Side-chain swaps in a minibinder against a Nosematidae ADF-H domain-containing protein

The surface covered by the binder was a largely helical stretch of an ADF-H domain-containing protein from Nosematidae, together with neighbouring strand and loop residues. It mixed exposed hydrophobic side chains with charged ones, and the 91-residue minibinder lay against it with its second and third helices. All structures and binding outcomes described here were computed, not measured.

Target sequence: MNVSGLDDVKMEVQKLRERYGMYTVFHIPNLDPVTYKVVKKDGKDMKSELKTNYDERTLRKIFLKCVEDVREDFPCYIVYDFVFYDKDLWRNTFCFISYIPDTLNIKKKVVYSTNALRLIEALDIPLHISFTKMDELTYDEVKERCSKFRSK

Starting binder sequence: SPEVERLLKEMEKLIKGLEELLELDIDEDIKDQIRIMIGYAKTMHRKLKEQPDSQLHNMKARFAILITAVVYLYVYIDHREQERKKRRRNN

A model of the two together, with the target as the first chain:
């Protein structure tokens, strides 16, 4: 299915799979027809802060940078190569995050909910995490969801 | 697996229900959304049927997201019908 901006999203997600950055944020600027636009990404400079040794303080700073522009009325998607410390190991989980605020008008809720499924299929991302409240979009909450997803 | 069979049947019920919605006199842009939702439900059904053990967890999670989208869709359809009634009253 051809959707304007989908190839750009796929390109940025592929960079993340190759460990070239940690996140890409995008949204749907036009609802009819649906289009996608990348609005923020982790550049090379952010990636260089994570050498061979992971540091939780740095990982938290990167996450805060990722979400700093999220507003209550601004729905978005985030693809994140999420790194965290859990059960004595550094782990990473590639996840698709939807922020679809409760206060969003119903047409936007339909479009963003439906297109989350489209994107998960097109990008082949197994873990989807959905948030409806801005104060729930935190490093610790995403860590909890990623920890529950992983197999033991 | 009973859980796999139950989920497959729930997916089949949703597909049938969505296909029935396409027969209603509703706006074409809404029908386009329904067609998209049907496509995803059919894809989930196929993946779960082909690889039930490896796909159960993920397809269950994705199906829950689709159900949420369908609930929003029903609300949206009702909203559009109420707007049509207001326009007819104002004319």
């Amino acid at each position: 299915m051809n959707v304007s901006g989908l190839d750009d999203v796929k390109m940025e997600v592929q960079k993340l799979r190759e460990r070239y950055g940690m996140y890409t944020v995008f949204h749907i600027p036009n609802l009819d027809p649906v289009t996608y636009k990348v609005v923020k990404k982790d550049g090379k400079d952010m990636k260089s802060e994570l050498k061979t040794n992971y540091d939780e303080r740095t990982l938290r700073k990167i996450f805060l940078k990722c979400v700093e522009d999220v507003r209550e009325d601004f729905p978005c998607y985030i693809v994140y190569d999420f790194v965290f410390y859990d059960k004595d190991l550094w782990r990473n989980t590639f996840c698709f995050i939807s922020y679809i605020p409760d206060t969003l008008n119903i047409k936007k809720k339909v479009v963003y909910s439906t297109n989350a499924l489209r994107l998960i299929e097109a990008l082949d991302i197994p873990l989807h995490i959905s948030f409806t409240k801005m104060d729930e979009l935190t490093y610790d909450e995403v860590k909890e969801r990623c920890s529950k997803f992983r197999s033991k | 697996s009973p859980e796999v069979e139950r989920l497959l049947k729930e997916m089949e019920k949703l597909i049938k229900g969505l296909e029935e919605l396409l027969e209603l006199d509703i706006d074409e842009d809404i029908k386009d959304q329904i067609r998209i939702m049907i496509g995803y439900a059919k894809t989930m059904h196929r993946k779960l049927k082909e690889q039930p053990d490896s796909q159960l967890h993920n397809m269950k999670a994705r199906f829950a997201i689709l159900i949420t989208a369908v609930v929003y869709l029903y609300v949206y359809i009702d909203h559009r019908e109420q707007e049509r009634k207001k326009r007819r009253r104002n004319n």

On binder helix 2, I36 and M37 rested on target T114, Y40 and M44 on L117, and K47 formed a salt bridge with E121. On helix 3, Y72, V75 and Y76 covered the target around I106 and V110, while R62 also paired with E121. Every swap was made in the binder, and residues numbered above 100 belong to the target. Each mutant was built on and compared with the baseline, the best design up to that point.

T43H+V75F left predicted binding essentially unchanged. On helix 2, H43 formed a hydrogen bond to target E121, which threonine had only grazed, while F75 on helix 3 packed on I106 as valine had. The salt bridge from binder K47 to E121 disappeared, possibly offsetting the new bond. The starting design remained the baseline.

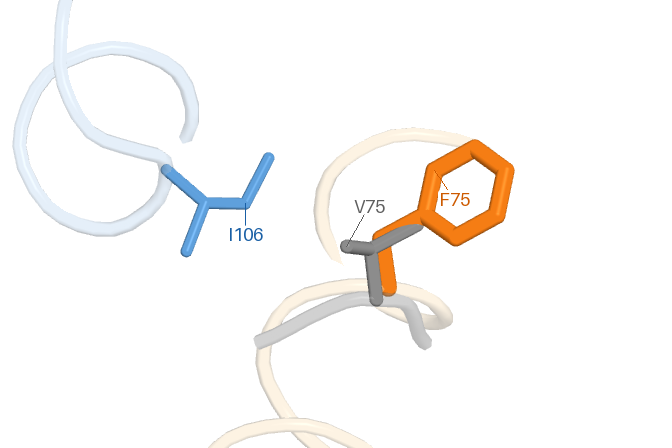
V75F beside target I106, with the old side chain in gray, the new one in orange and the target in blue. The close-ups each come from a single predicted structure, whose polar contacts are dashed; the text goes by what most predictions agree on, which may be fewer bonds.

With I36T+K47R, both on helix 2, the modelled interaction stayed about as strong. The smaller, polar T36 gave up most of the packing on target T114, and R47 preserved the salt bridge to E121, as expected of another long cation. Neither swap was kept.

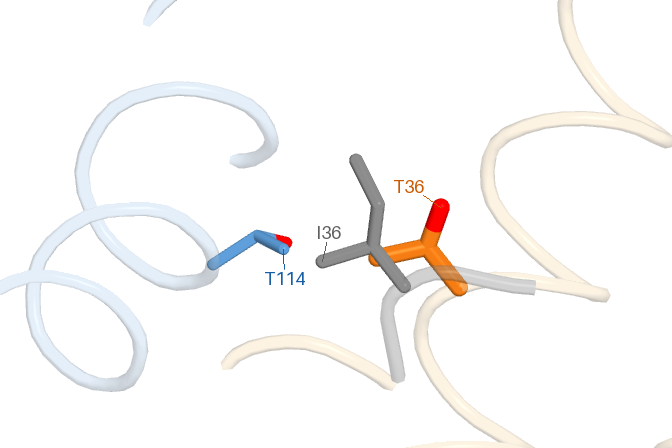
I36T with target T114.

L73Y+H79Y was predicted to weaken binding. Both positions lay on helix 3, where L73 had only brushed target V110 and H79 had no consistent partner. The mutant could not be placed reliably on the target, and these sparse original contacts did not explain why.

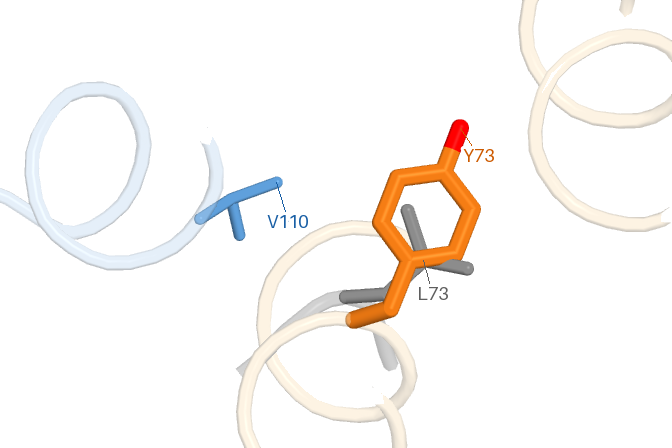
L73Y with target V110.

T43N+Y72I was predicted to boost binding greatly. N43 formed a hydrogen bond to target E121, a natural pairing of an amide with a carboxylate. I72 kept the tyrosine's packing on K109 and V110 but no longer reached I106 or S113. Elsewhere, binder Q33 settled on T114 and H79 on I106, while I65 and L66 loosened from L117 and A69 from S113. This mixed exchange did not account for so large a gain, and neither swap could be credited alone. The mutant became the baseline.

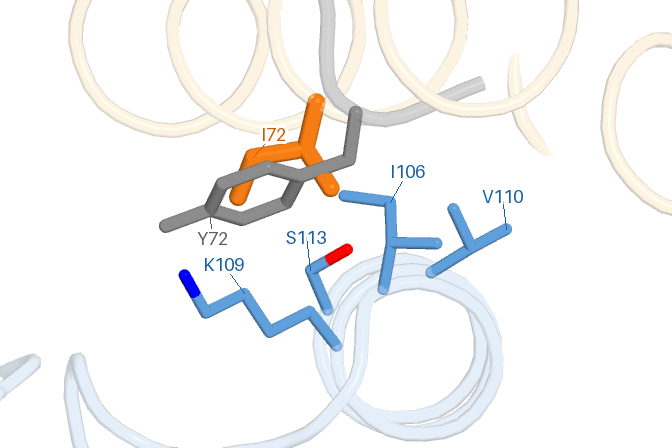
Y72I with target I106, K109, V110 and S113.

The modelled interaction became much weaker with L66Y+Y76K, and no dependable pose emerged. On helix 3, L66 had lightly touched target L117, whereas Y76 had covered I106, K107 and V110. Lysine probably suited that patch poorly, removing a broad ring and bringing positive charge near K107, although the bulkier Y66 may also have interfered.

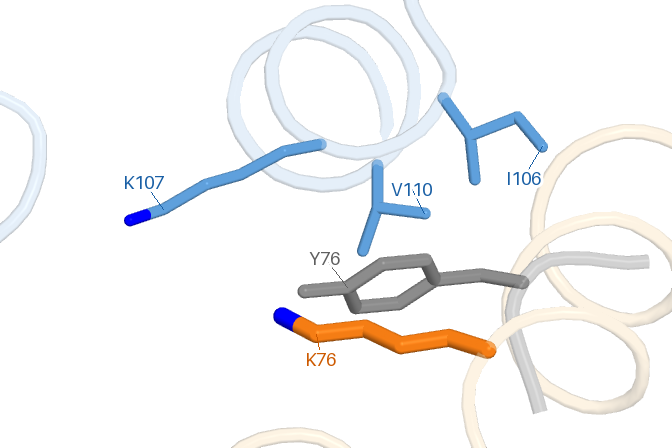
Y76K with target I106, K107 and V110.

N43V+R62K made little difference to predicted binding. V43 lost the hydrogen bond to target E121, while K62 retained the salt bridge to that residue and also packed against it. Binder D27 gained a salt bridge to K107, but binder D29 approached the like-charged target D32. Lysine thus appeared able to stand in for arginine, and the bond from position 43 seemed dispensable in this setting. The baseline was retained.

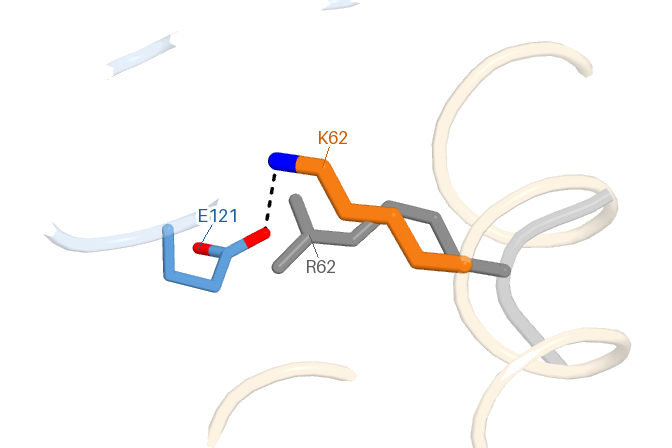
R62K with target E121, the old binder superimposed on the new pose.

A69K+Y76R was predicted to impair binding severely, leaving the binder's placement uncertain. A69 on helix 3 had sat just within reach of target S113 and L117, where a long lysine may not have fitted. Arginine also replaced the Y76 ring with a positive charge at a patch containing target K107.

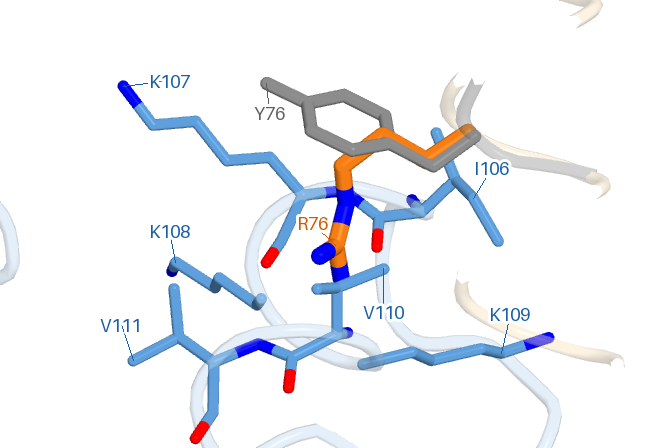
Y76R with target I106, K107, K108, K109, V110 and V111, the mutant superimposed on the baseline pose.

For I36K+Y40Q, the modelled interaction was far weaker. In the baseline, these helix 2 residues had packed along the target helix, I36 on T114 and R118, and Y40 on L117 and E121. No reliable complex was obtained. Plausibly, lysine was repelled by R118, glutamine covered L117 less well than a ring, or both.

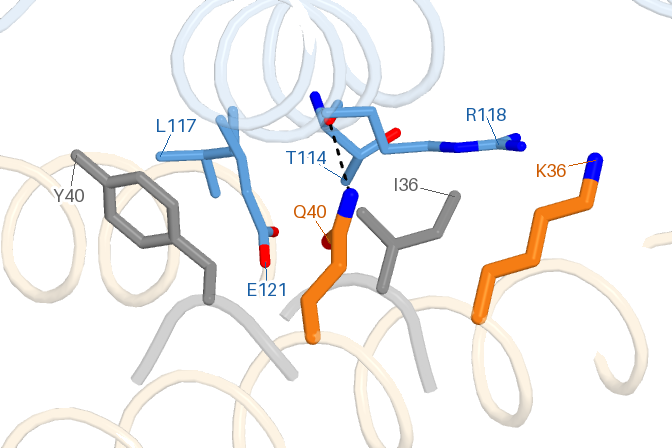
I36K and Y40Q with target T114, L117, R118 and E121.

A69V+Y76R was predicted to diminish binding sharply, and its pose was unresolved. Valine was a smaller, uncharged addition beside target S113 and L117 than lysine had been, yet the outcome was similar. This pointed toward the shared loss of Y76 from I106, K107 and V110, without excluding a need for a small residue at 69.

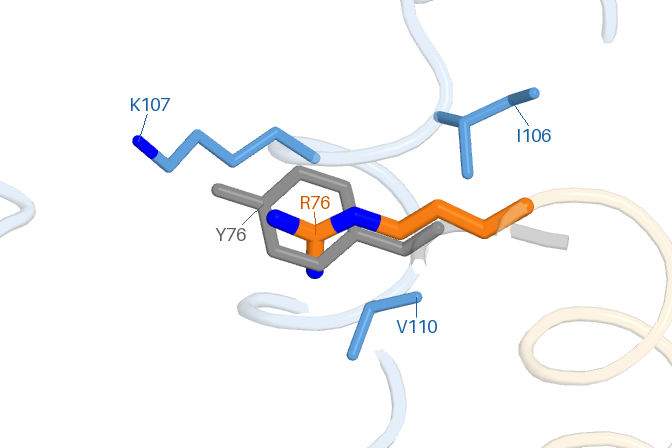
Y76R with target I106, K107 and V110.

N58Y+L73I, both on helix 3, was predicted to weaken binding substantially. N58 had hydrogen-bonded to the backbone of target P126 and packed on F149, whereas Y58 merely skimmed E121 and D124. I73 gained packing on V110, and binder D27 and D29 formed salt bridges to K107, but the N43 bond to E121 and the Y76 contact with K107 were lost. The tyrosine may have displaced the binder from a site better suited to a compact amide.

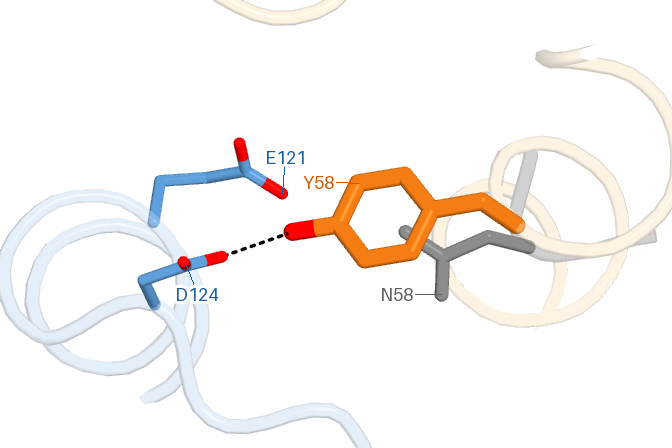
N58Y with target E121 and D124, the old binder superimposed on the new pose.

The modelled interaction weakened greatly with N43T+Y76R, which had no trustworthy pose. The swaps replaced the asparagine bonded to target E121 and the ring covering I106, K107 and V110. Because the starting design had docked with T43, R76 was the likelier cause.

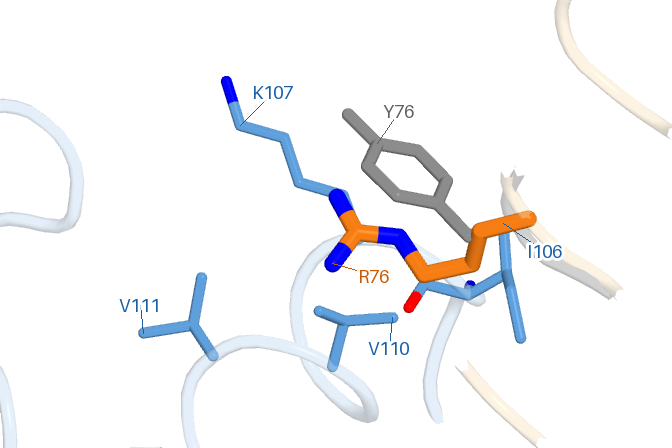
Y76R with target I106, K107, V110 and V111, the mutant superimposed on the baseline pose.

Y76W+H79K was predicted to impair binding heavily. W76 still packed on target I106, K107 and V110, but K79 largely lost the histidine's contact with I106. Binder I72 picked up I106, and the N43 hydrogen bond to E121 disappeared. An aromatic ring at 76 therefore did not guarantee a good outcome. Either the larger indole or the new charge near this lysine-rich part of the target could have been responsible.

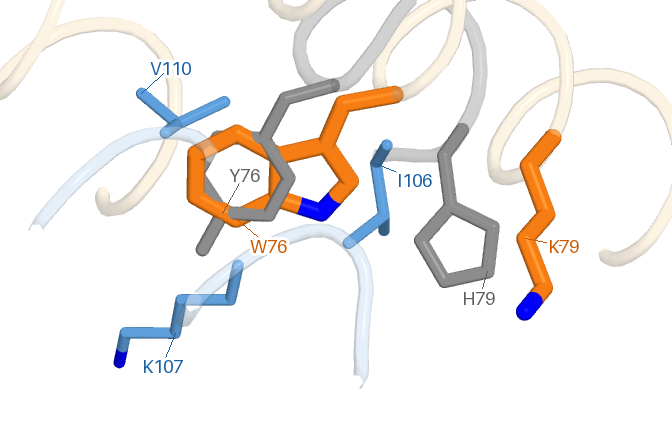
Y76W and H79K with target I106, K107 and V110.

With R62M+L73Q, the modelled interaction was much weaker and no pose could be assigned with confidence. Uncharged methionine could not reproduce the R62 salt bridge to target E121, and glutamine put a polar group beside hydrophobic V110. Since K62 had been tolerated, loss of the positive charge was a plausible contributor.

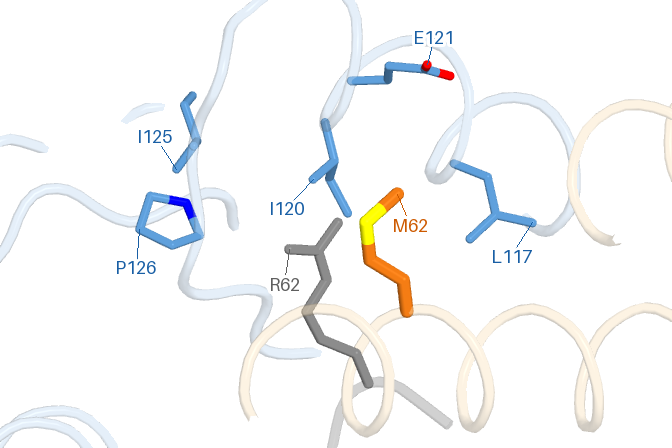
R62M with target L117, I120, E121, I125 and P126.

I36L+Y76R was predicted to diminish binding markedly, again without a credible pose. Leucine conserved the hydrophobic character of the residue lying on target T114 and R118. The recurring result with R76, even alongside this mild swap, strengthened the inference that arginine was a poor replacement for the ring on I106, K107 and V110.

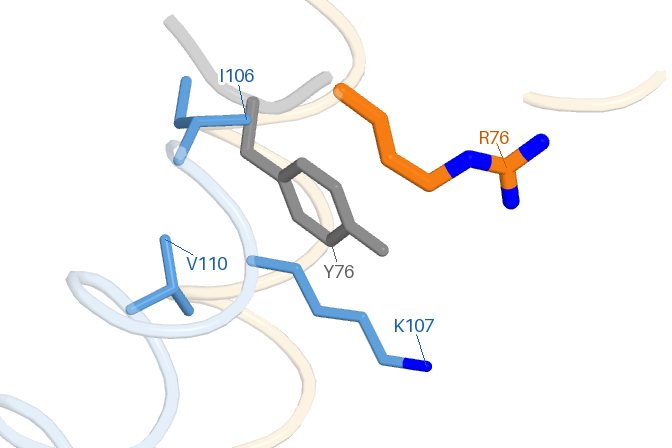
Y76R with target I106, K107 and V110.

Y40L+R62D made the modelled interaction far weaker, and the binder found no well-defined position. Leucine removed the ring that had spanned target L117 and E121, while aspartate turned the salt-bridge partner of E121 into a like charge. Repulsion was a reasonable explanation, but its effect could not be separated from the loss of Y40.

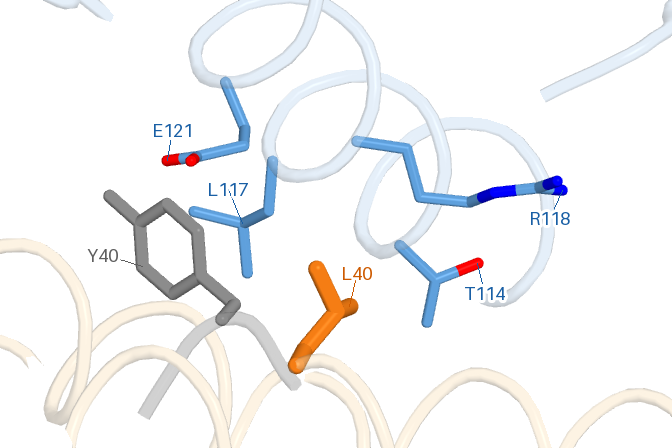
Y40L with target T114, L117, R118 and E121.

D27E+D29N was predicted to improve binding. Neither aspartate, in the loop before helix 2 and at the start of that helix, had held a steady contact. The longer E27 just reached target K107, and N29 packed on target D32, presumably more easily without a negative charge. Binder I30 gained packing on K107, and Q33 packed on V111 and hydrogen-bonded to N115, although H79 left I106. Both swaps were carried into the new baseline.

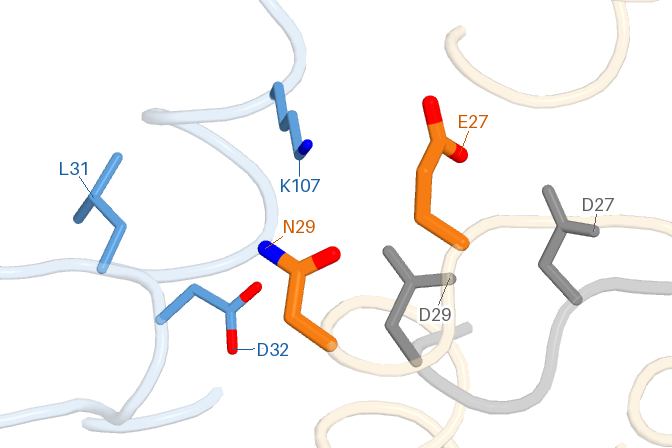
D27E and D29N with target L31, D32 and K107.

The modelled interaction got weaker with I30L+I36V, both on helix 2. V36 preserved the packing on target T114 and R118, but L30 lost hold of K107. Binder N29 also left target D32, and Q33 left V110 and V111. Contacts gained by N58 and I65 on helix 3 apparently did not compensate for this loosening at the start of helix 2, and the mutant was dropped.

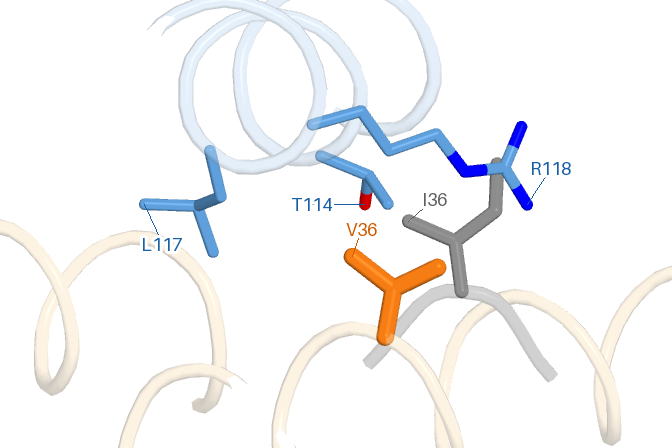
I36V with target T114, L117 and R118.

I65K+I72Y was predicted to strengthen binding. K65 gave up the isoleucine's contact with target L117 but kept H128 and hydrogen-bonded to S130, a use of both its aliphatic stem and its polar tip. The restored Y72 extended packing from K109 and V110 to I106 and S113. Binder L66 packed on L117 and L73 on V110, while Y76 lost V110. The mutant became the baseline, and its result suggested that isoleucine at 72 was not required for the earlier gain.

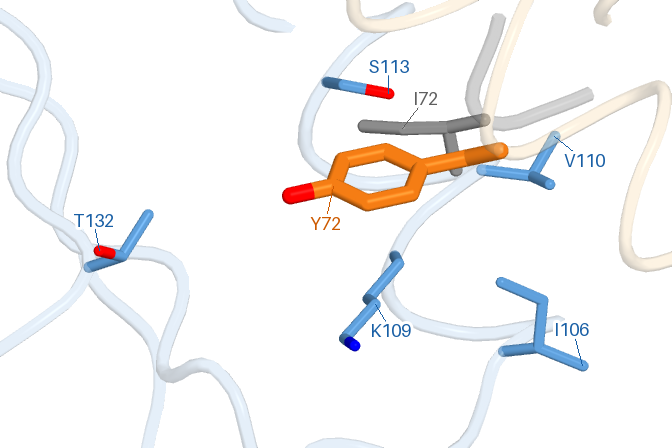
I72Y with target I106, K109, V110, S113 and T132.

This design was the best overall and differed from the start by D27E+D29N+T43N+I65K. Its interface was modelled with confidence, now included a salt bridge from E27 to target K107, and was predicted to bind far more strongly than the original.

Final binder sequence: SPEVERLLKEMEKLIKGLEELLELDIEENIKDQIRIMIGYAKNMHRKLKEQPDSQLHNMKARFAKLITAVVYLYVYIDHREQERKKRRRNN

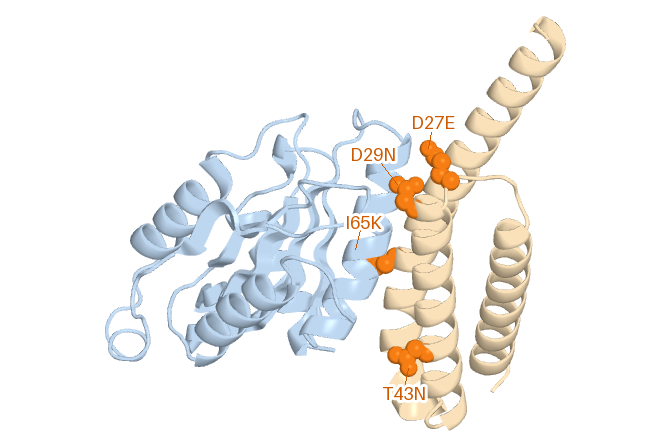
The final complex, with the target in pale blue, the binder in pale orange and side chains differing from the start as orange spheres.

Because swaps came in pairs, preferences at single positions remained inferences. The predictions favored a nonpolar and aromatic core along the target helix: Y76 on I106 and K107, Y72 or isoleucine on K109 and V110, I36 and M37 on T114, and Y40 on L117. Around this core they favored a cation at 62 and 47 facing E121, with asparagine at 43 as a further, possibly optional, partner. At the edges, the preferred combination was E27 and I30 toward K107, neutral N29 beside target D32, compact N58 near P126, and K65 reaching S130.

The predictions disfavored, most consistently, lysine or arginine at 76. Mutants also fared poorly when they lost the ring at 40 or the positive charge at 62, put lysine at 36, enlarged positions 58, 66 or 69, or replaced L73, Y76 or H79 with any of the residues tried.